# Designing a minibinder against a Streptomyces gas vesicle protein

How does a small helical protein hold on to a surface that is so comfortable in water? Our site, on a gas vesicle protein from Streptomyces, mixes arginines and acidic residues with scattered hydrophobic side chains. Covering a charged group costs it some of its water, and a binder has to offer something in return.

Here is the target, possibly one domain of the full protein: MPARDELLIDLIDHTEREGAGPRLTVITHGVVLTGRLTTHRTWAVSVADLLDDDSAPDEHFGEAFRREAAEPLARPPVFLHLHGCRLISGASSSPAAVGEYFRVPLDSVTAWSVR

And here is our 77-residue starting binder: DEKEEASIRIQRILEKEFLEAFPNLEEGEEDEEAEREYDRLYAEIVRLLREGDLSYEEVLEKLREMLEELKERRRRQ

In silico complex, binder last:
């Protein structure tokens, strides 16, 4: 059974209570990603809004994400929900991304740090 | 709840207005200083909303004041 990172879980729980968390650096599947922890609801609503902005009037791609937002956070948490994300590749990083949203399965996190 | 909804709405406004002020970021240019300033603005706005001392409109006004100060500082550089 994989060990659970209780400190990361506590940070997710704190973020859900407070509305925002710190910026993290996350290593997952050999990729380095930075992003600020946010609530699952903020993440899901924001993604739904972005999908709705890009959709034709009869497309409803955001609805699944709005349903996700309405649900309580799963216990124990399964994902990091990240906002303002940037991918770091080799000697350069991707452009700074305001409004970029990722979620990362906790069981895929190899390492993490608070900025 | 109503507090979380207000927070999400102001966060979306910050994202939109920040990109309008710094369109180079949307175009993909690296600007680590701007990213740090965004993080600072974001954290301050969430703090103000959590504390509850200011109304939604007062927090929005504060956001815009801070953004204008940042824009002016960068023009002088």
């Amino acid at each position: 059974m994989p060990a659970r990172d209780e400190l990361l879980i506590d940070l997710i729980d704190h973020t859900e209570r407070e509305g925002a968390g710190p910026r993290l650096t996350v290593i997952t599947h050999g990729v380095v990603l930075t992003g600020r922890l946010t609530t699952h609801r903020t993440w899901a609503v924001s993604v739904a809004d972005l999908l709705d902005d890009d959709s034709a009037p009869d497309e409803h791609f955001g609805e699944a994400f709005r349903r996700e937002a309405a649900e309580p956070l799963a216990r124990p948490p399964v994902f990091l929900h990240l906002h303002g994300c940037r991918l770091i590749s080799g000697a350069s990083s991707s452009p700074a991304a305001v409004g970029e949203y990722f979620r990362v399965p906790l069981d895929s996190v190899t390492a993490w740090s608070v900025r | 709840d109503e507090k979380e909804e207000a927070s999400i709405r102001i966060q979306r406004i910050l994202e939109k207005e920040f990109l309008e002020a710094f369109p180079n970021l949307e175009e993909g240019e690296e600007d680590e200083e701007a990213e740090r300033e965004y993080d600072r603005l974001y954290a301050e706005i969430v703090r103000l909303l959590r504390e509850g001392d200011l109304s939604y409109e007062e927090v929005l006004e504060k956001l815009r004041e801070m953004l204008e100060e940042l824009k002016e500082r960068r023009r002088r550089q």

Every structure and outcome we discuss is computed rather than measured. The binder meets the target with its first two helices, and each trial mutates the best design so far and is compared with it.

Trial 1. We begin with Q11M and R50Y. Binder Gln11 only grazes the target, while Arg50 forms a salt bridge with target Glu18. Predicted affinity is essentially unchanged, so we keep the starting design. Met11 rests on target Thr42, and Tyr50 on target Glu18 and Gly19, so new packing may offset the lost charge pair.

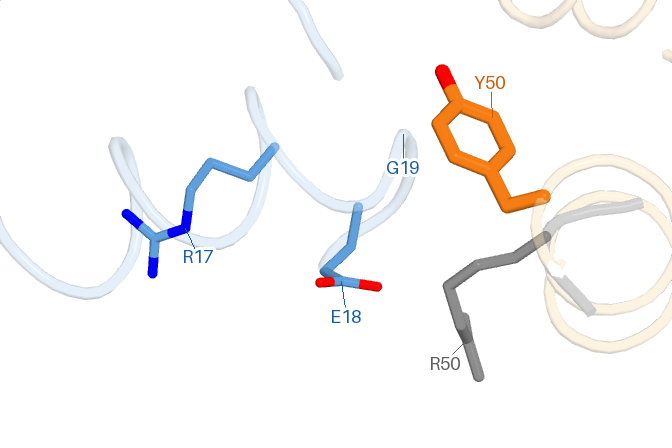
R50Y, with the old side chain in gray, the new one in orange, and target Arg17, Glu18 and Gly19 in blue. Throughout, dashed lines are the polar contacts of just the one model drawn; the text goes by what most predictions agree on, which may be fewer bonds.

Trial 2. Next come L19K and D31A. Binder Leu19 lies against target Val98, and Asp31 has no stable partner. Computed binding goes up, and both mutations are kept. The new side chains hardly reach the target, but the binder shifts, pairing its Arg12 with target Asp53 and bringing its Glu35 against target Arg23. That repositioning may be the benefit.

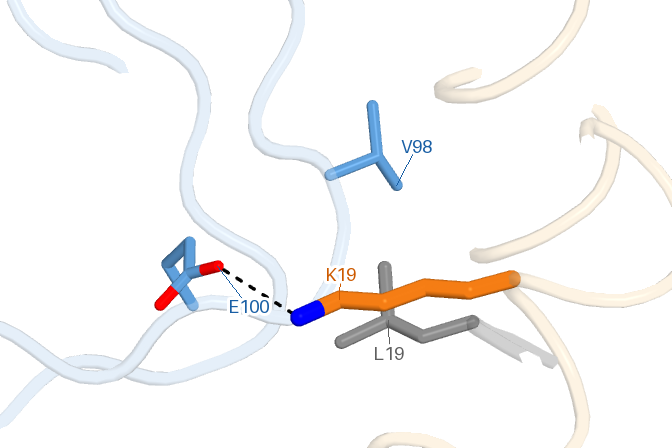
L19K near target Val98 and Glu100, with the old binder laid onto the new pose.

Trial 3. Consider E15M, E35D and R50Y. Binder Glu15 touches target Leu50 and Tyr101, Glu35 pairs with target Arg86, and Arg50 brushes target Ala20. The predicted effect is negative, and we discard the set. No reliable pose emerges, so it is only a guess that aspartate is too short to reach the arginine.

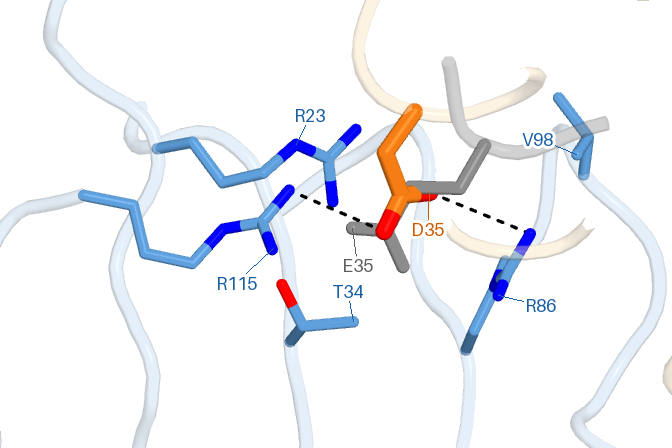
E35D with target Arg23, Arg86 and Arg115.

Trial 4. Now take S7E, F18M and E35W. Binder Ser7 skims the surface, Phe18 rests on target Val98, and Glu35 contacts target Arg23 and Arg86. Predicted affinity decreases sharply, and nothing is retained. The binder cannot be placed with confidence. Trading a carboxylate for a bulky ring among arginines is a plausible cause, though the other mutations may contribute.

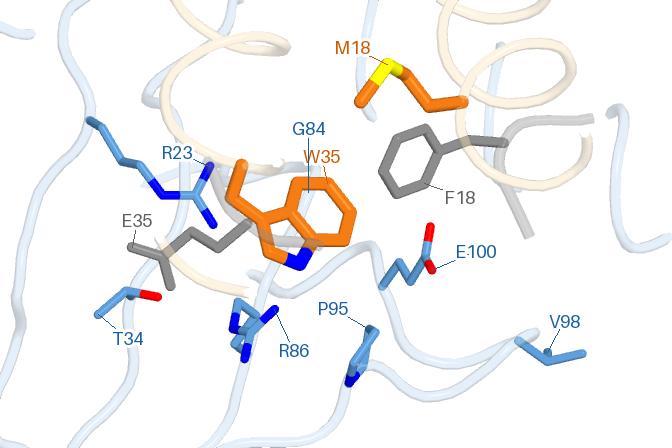
E35W and F18M with target Arg23, Arg86 and Val98.

Trial 5. In helix 1 we try E4N, S7K and I8L. Binder Glu4 pairs with target Arg41, Ser7 is peripheral, and Ile8 sits against target Thr42 and Val45. The combination is computed to be unfavorable and is dropped. Leu8 keeps both partners, but Asn4 loses the salt bridge and Lys7 adds little contact, which may explain the setback.

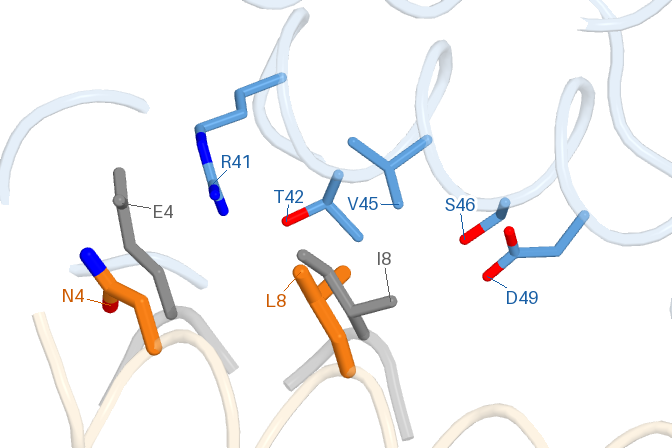
I8L and E4N with target Arg41, Thr42 and Val45.

Trial 6. Here is a single mutation, E15N, where the binder's glutamate lies against target Leu50 and Tyr101. Predicted affinity increases greatly, and we keep it. Asn15 holds both contacts and adds a hydrogen bond to target Tyr101. A short, neutral amide probably suits these partly hydrophobic surroundings because it sheds water more cheaply than a carboxylate.

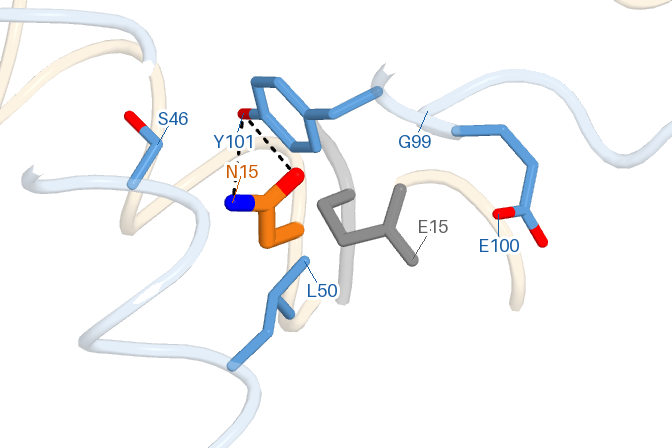
E15N with target Leu50, Gly99 and Tyr101.

Trial 7. We turn to E4L, Q11R and N15E. All three binder residues make hydrogen bonds: Glu4 to target Thr39, Gln11 to target His83 and Tyr101, and Asn15 to that same tyrosine. The modelled interface deteriorates badly, so the set is rejected. Leu4 and Arg11 offer only packing. Glu15 still bonds to target Tyr101, suggesting that asparagine's advantage lies in its size or neutrality.

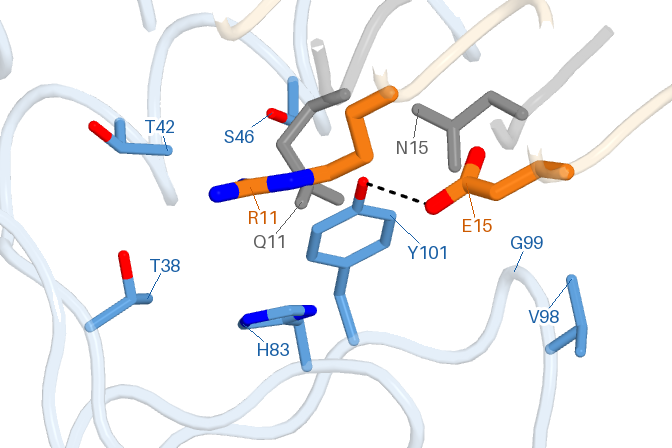
Q11R and N15E with target His83, Gly99 and Tyr101.

Trial 8. The mutations are R12Y, F22M and A43D. Binder Arg12 pairs with target Asp49 but sits near the like charge of target Arg66, while Phe22 and Ala43 make no lasting contact. The modelled interface improves, and all three go forward. Tyr12 lies across target Ser46, Asp49 and Leu50 and hydrogen-bonds to target Asp53. Binder Asp43 gains a salt bridge to target Arg36. Either could account for the gain.

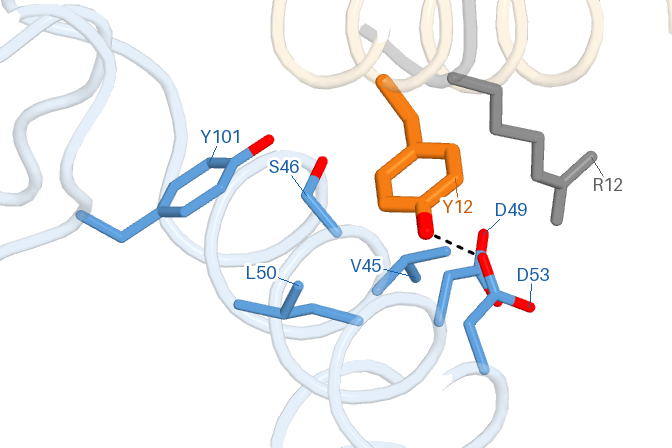
R12Y with target Ser46, Asp49, Leu50 and Asp53.

Trial 9. Next are D1S, I10A and Y42H. Of these binder residues, only Tyr42 engages the target, at Ala20, Arg36 and His83. Computed binding holds about level, and the set is not adopted. His42 hydrogen-bonds to target Arg36, perhaps compensating as binder Tyr38 loses its hold on target His83.

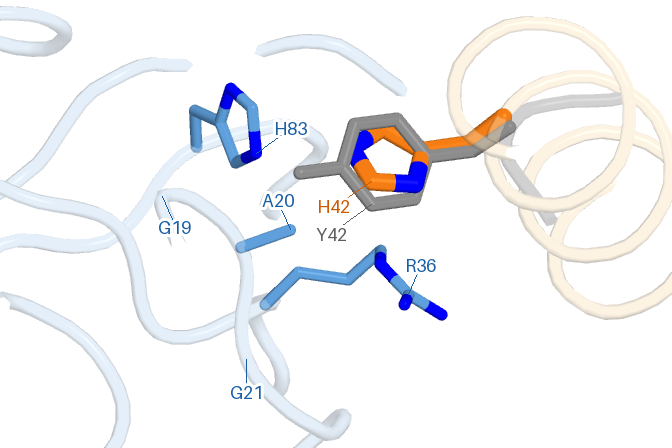
Y42H with target Ala20, Arg36 and His83.

Trial 10. Now consider L25M, A31L and E32Q. Leu25, in a binder loop, touches target Ala96 and Val98 and shares a backbone hydrogen bond with the alanine. Binder Ala31 meets target Arg86, which Glu32 merely brushes. Computed binding goes down, and we move on without them. Leu31 adds contact with target Pro95, but Met25 loses the backbone bond, so a loosened loop may be responsible.

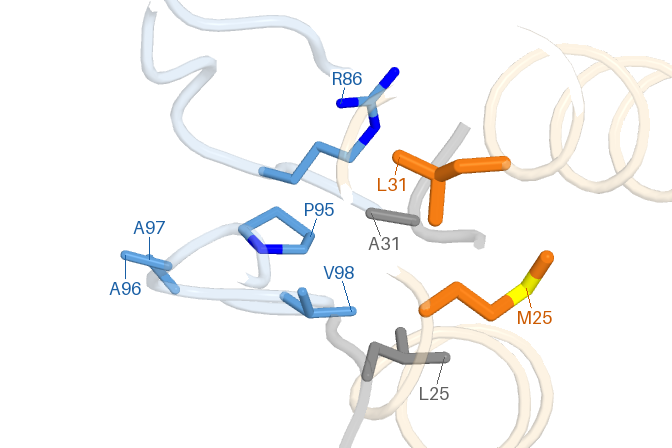
L25M and A31L with target Arg86, Pro95, Ala96 and Val98.

Trial 11. This set is E30T, Y42H and V59I. Binder Tyr42 lies against target Ala20, Arg36 and His83, and the other two have no regular partner. The predicted effect is negative, so none is kept. His42 hydrogen-bonds to target Arg36 and His83, but binder Lys19 and Glu27 lose salt bridges. Y42H also appeared in a neutral trial, which leaves the cause uncertain.

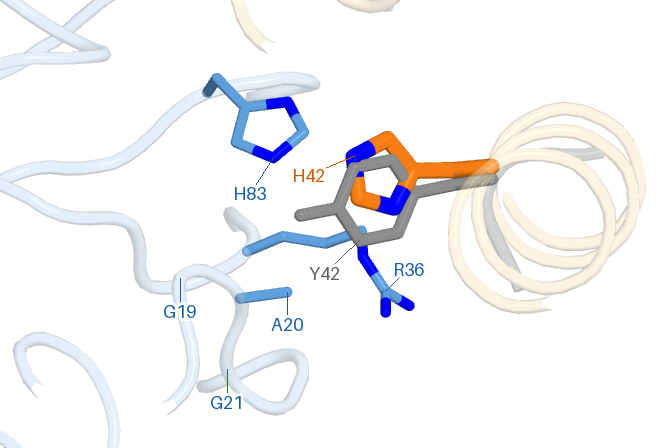
Y42H beside target Ala20, Gly21, Arg36 and His83.

Trial 12. We try I8T, E27D and A34I. Binder Ile8 nestles against target Arg41, Thr42 and Val45, Glu27 pairs with target Arg86, and Ala34 grazes target Val98. This is computed to be strongly unfavorable and is discarded. Thr8 hydrogen-bonds to target Thr42, but Asp27 and Ile34 make no stable contact, and binder Leu25 loses its packing. Less hydrophobic coverage and a detached loop could both matter.

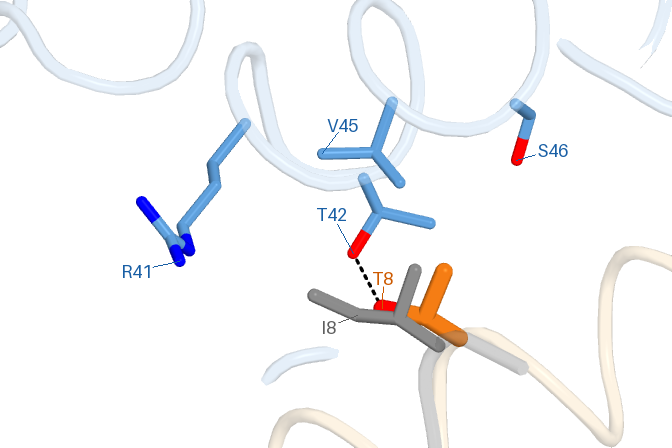
I8T with target Arg41, Thr42 and Val45.

Trial 13. Next come D1S, L14M and E29I, all at binder positions without persistent target contacts. The predicted effect is positive, and we carry them forward. The new residues make no such contacts either. Binder Tyr12 and Glu35 gain some packing while other interactions are lost, so the contacts give no clear explanation.

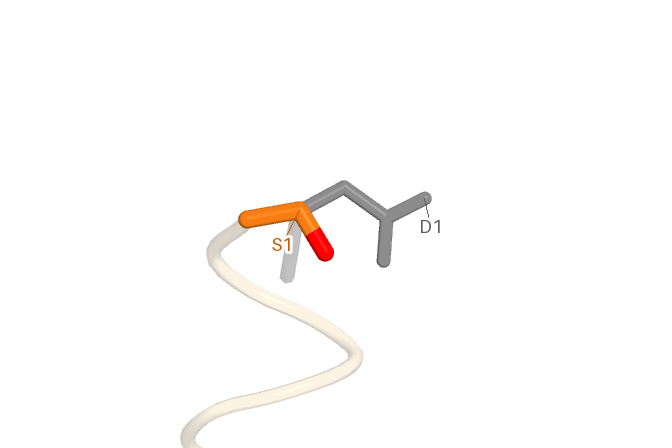
D1S, with no target residue close enough to draw.

Trial 14. Take I8K, E27P and E35R. Binder Ile8 sits against target Arg41, Thr42 and Val45, Glu27 pairs with target Arg86, and Glu35 now bridges target Arg23, Arg86 and Arg115. Computed binding goes down steeply, and the set is dropped. We have no trustworthy pose to inspect. Repulsion between binder Arg35 and the target's arginines seems likely, but this trial cannot single it out.

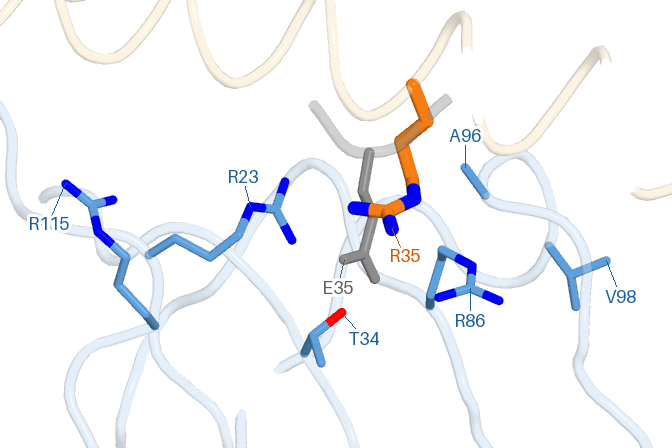
E35R with target Arg23, Arg86 and Arg115.

Trial 15. D39F comes alone, replacing a binder aspartate that forms salt bridges with target Arg23 and Arg36. The modelled interface deteriorates severely, so Asp39 stays. The phenyl ring touches both arginines, along with target Gly35 and Gly84, but packing apparently cannot substitute for the missing charge.

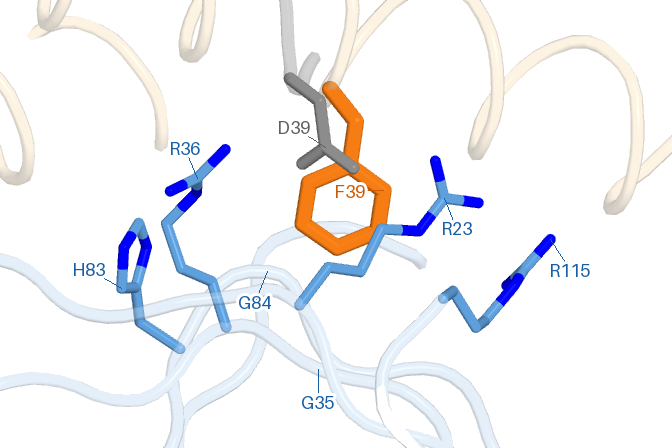
D39F with target Arg23, Gly35, Arg36 and Gly84.

Trial 16. Y12R also comes alone. The binder's tyrosine covers target Ser46, Asp49 and Leu50 and hydrogen-bonds to target Asp53. Predicted affinity decreases by a wide margin, and Tyr12 remains. Arg12 recovers its salt bridge with target Asp49, but again approaches target Arg66. This reversal isolates the value of tyrosine, which probably comes from broad packing without charge repulsion.

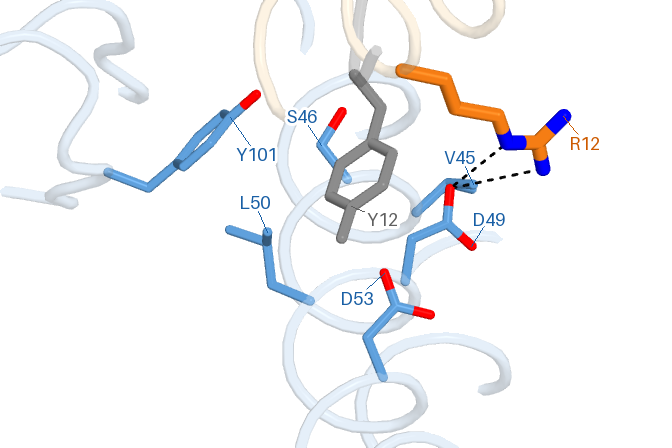
Y12R with target Ser46, Asp49, Leu50 and Asp53.

Trial 17. Consider A31D, Y42F and V46I. Binder Ala31 touches target Arg86, Tyr42 meets target Ala20, Arg36 and His83, and Val46 rests on target Ala20. The predicted effect is strongly negative, and none is kept. Each replacement retains the same partners, so the local contacts do not explain it. Elsewhere, binder Asn15 and Leu25 lose hydrogen bonds to the target backbone, which may reflect a disturbed fit.

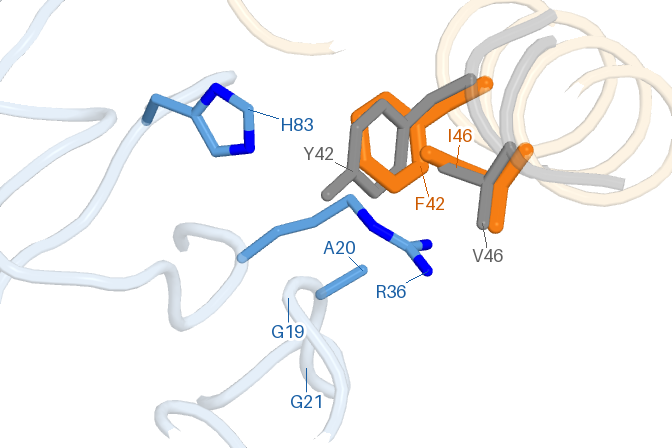
Y42F and V46I with target Ala20, Arg36 and His83.

The best design overall is therefore the one from trial 13, carrying D1S, R12Y, L14M, E15N, L19K, F22M, E29I, D31A and A43D. Its interface is modelled with confidence, and its predicted binding is far better than that of the starting design.

Here is its sequence: SEKEEASIRIQYIMNKEFKEAMPNLEEGIEAEEAEREYDRLYDEIVRLLREGDLSYEEVLEKLREMLEELKERRRRQ

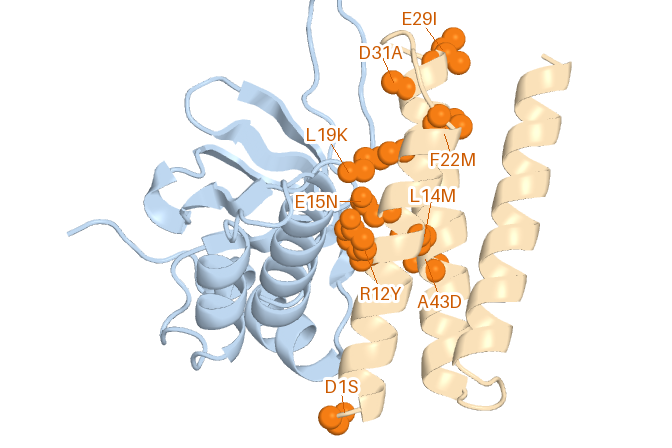
The final complex, with the target in pale blue, the binder in pale orange, and side chains that differ from the start as orange spheres.

So what does this target want? Along binder helix 1, the predictions favor tyrosine at position 12, spread over the target helix from Ser46 to Asp53, and a small neutral amide at position 15, beside target Gly99 and Tyr101. Single mutations support both choices. Isoleucine at binder position 8 and glutamate at 4 also appear useful, though that evidence comes from combined mutations.

Along binder helix 2, the predictions favor acids facing target Arg23, Arg36, Arg86 and Arg115. Binder Asp39 has the clearest support, joined by Glu35 and Asp43, while Tyr38 and Tyr42 supply rings against target His83. In the binder's connecting loop, the favored arrangement has Leu25 against target Ala96 and Val98, and Glu27 reaching target Arg86.

The predictions argue against arginine at binder position 12, glutamate at 15 and phenylalanine at 39. With less certainty, they also discourage replacing binder Glu35 or disturbing that loop.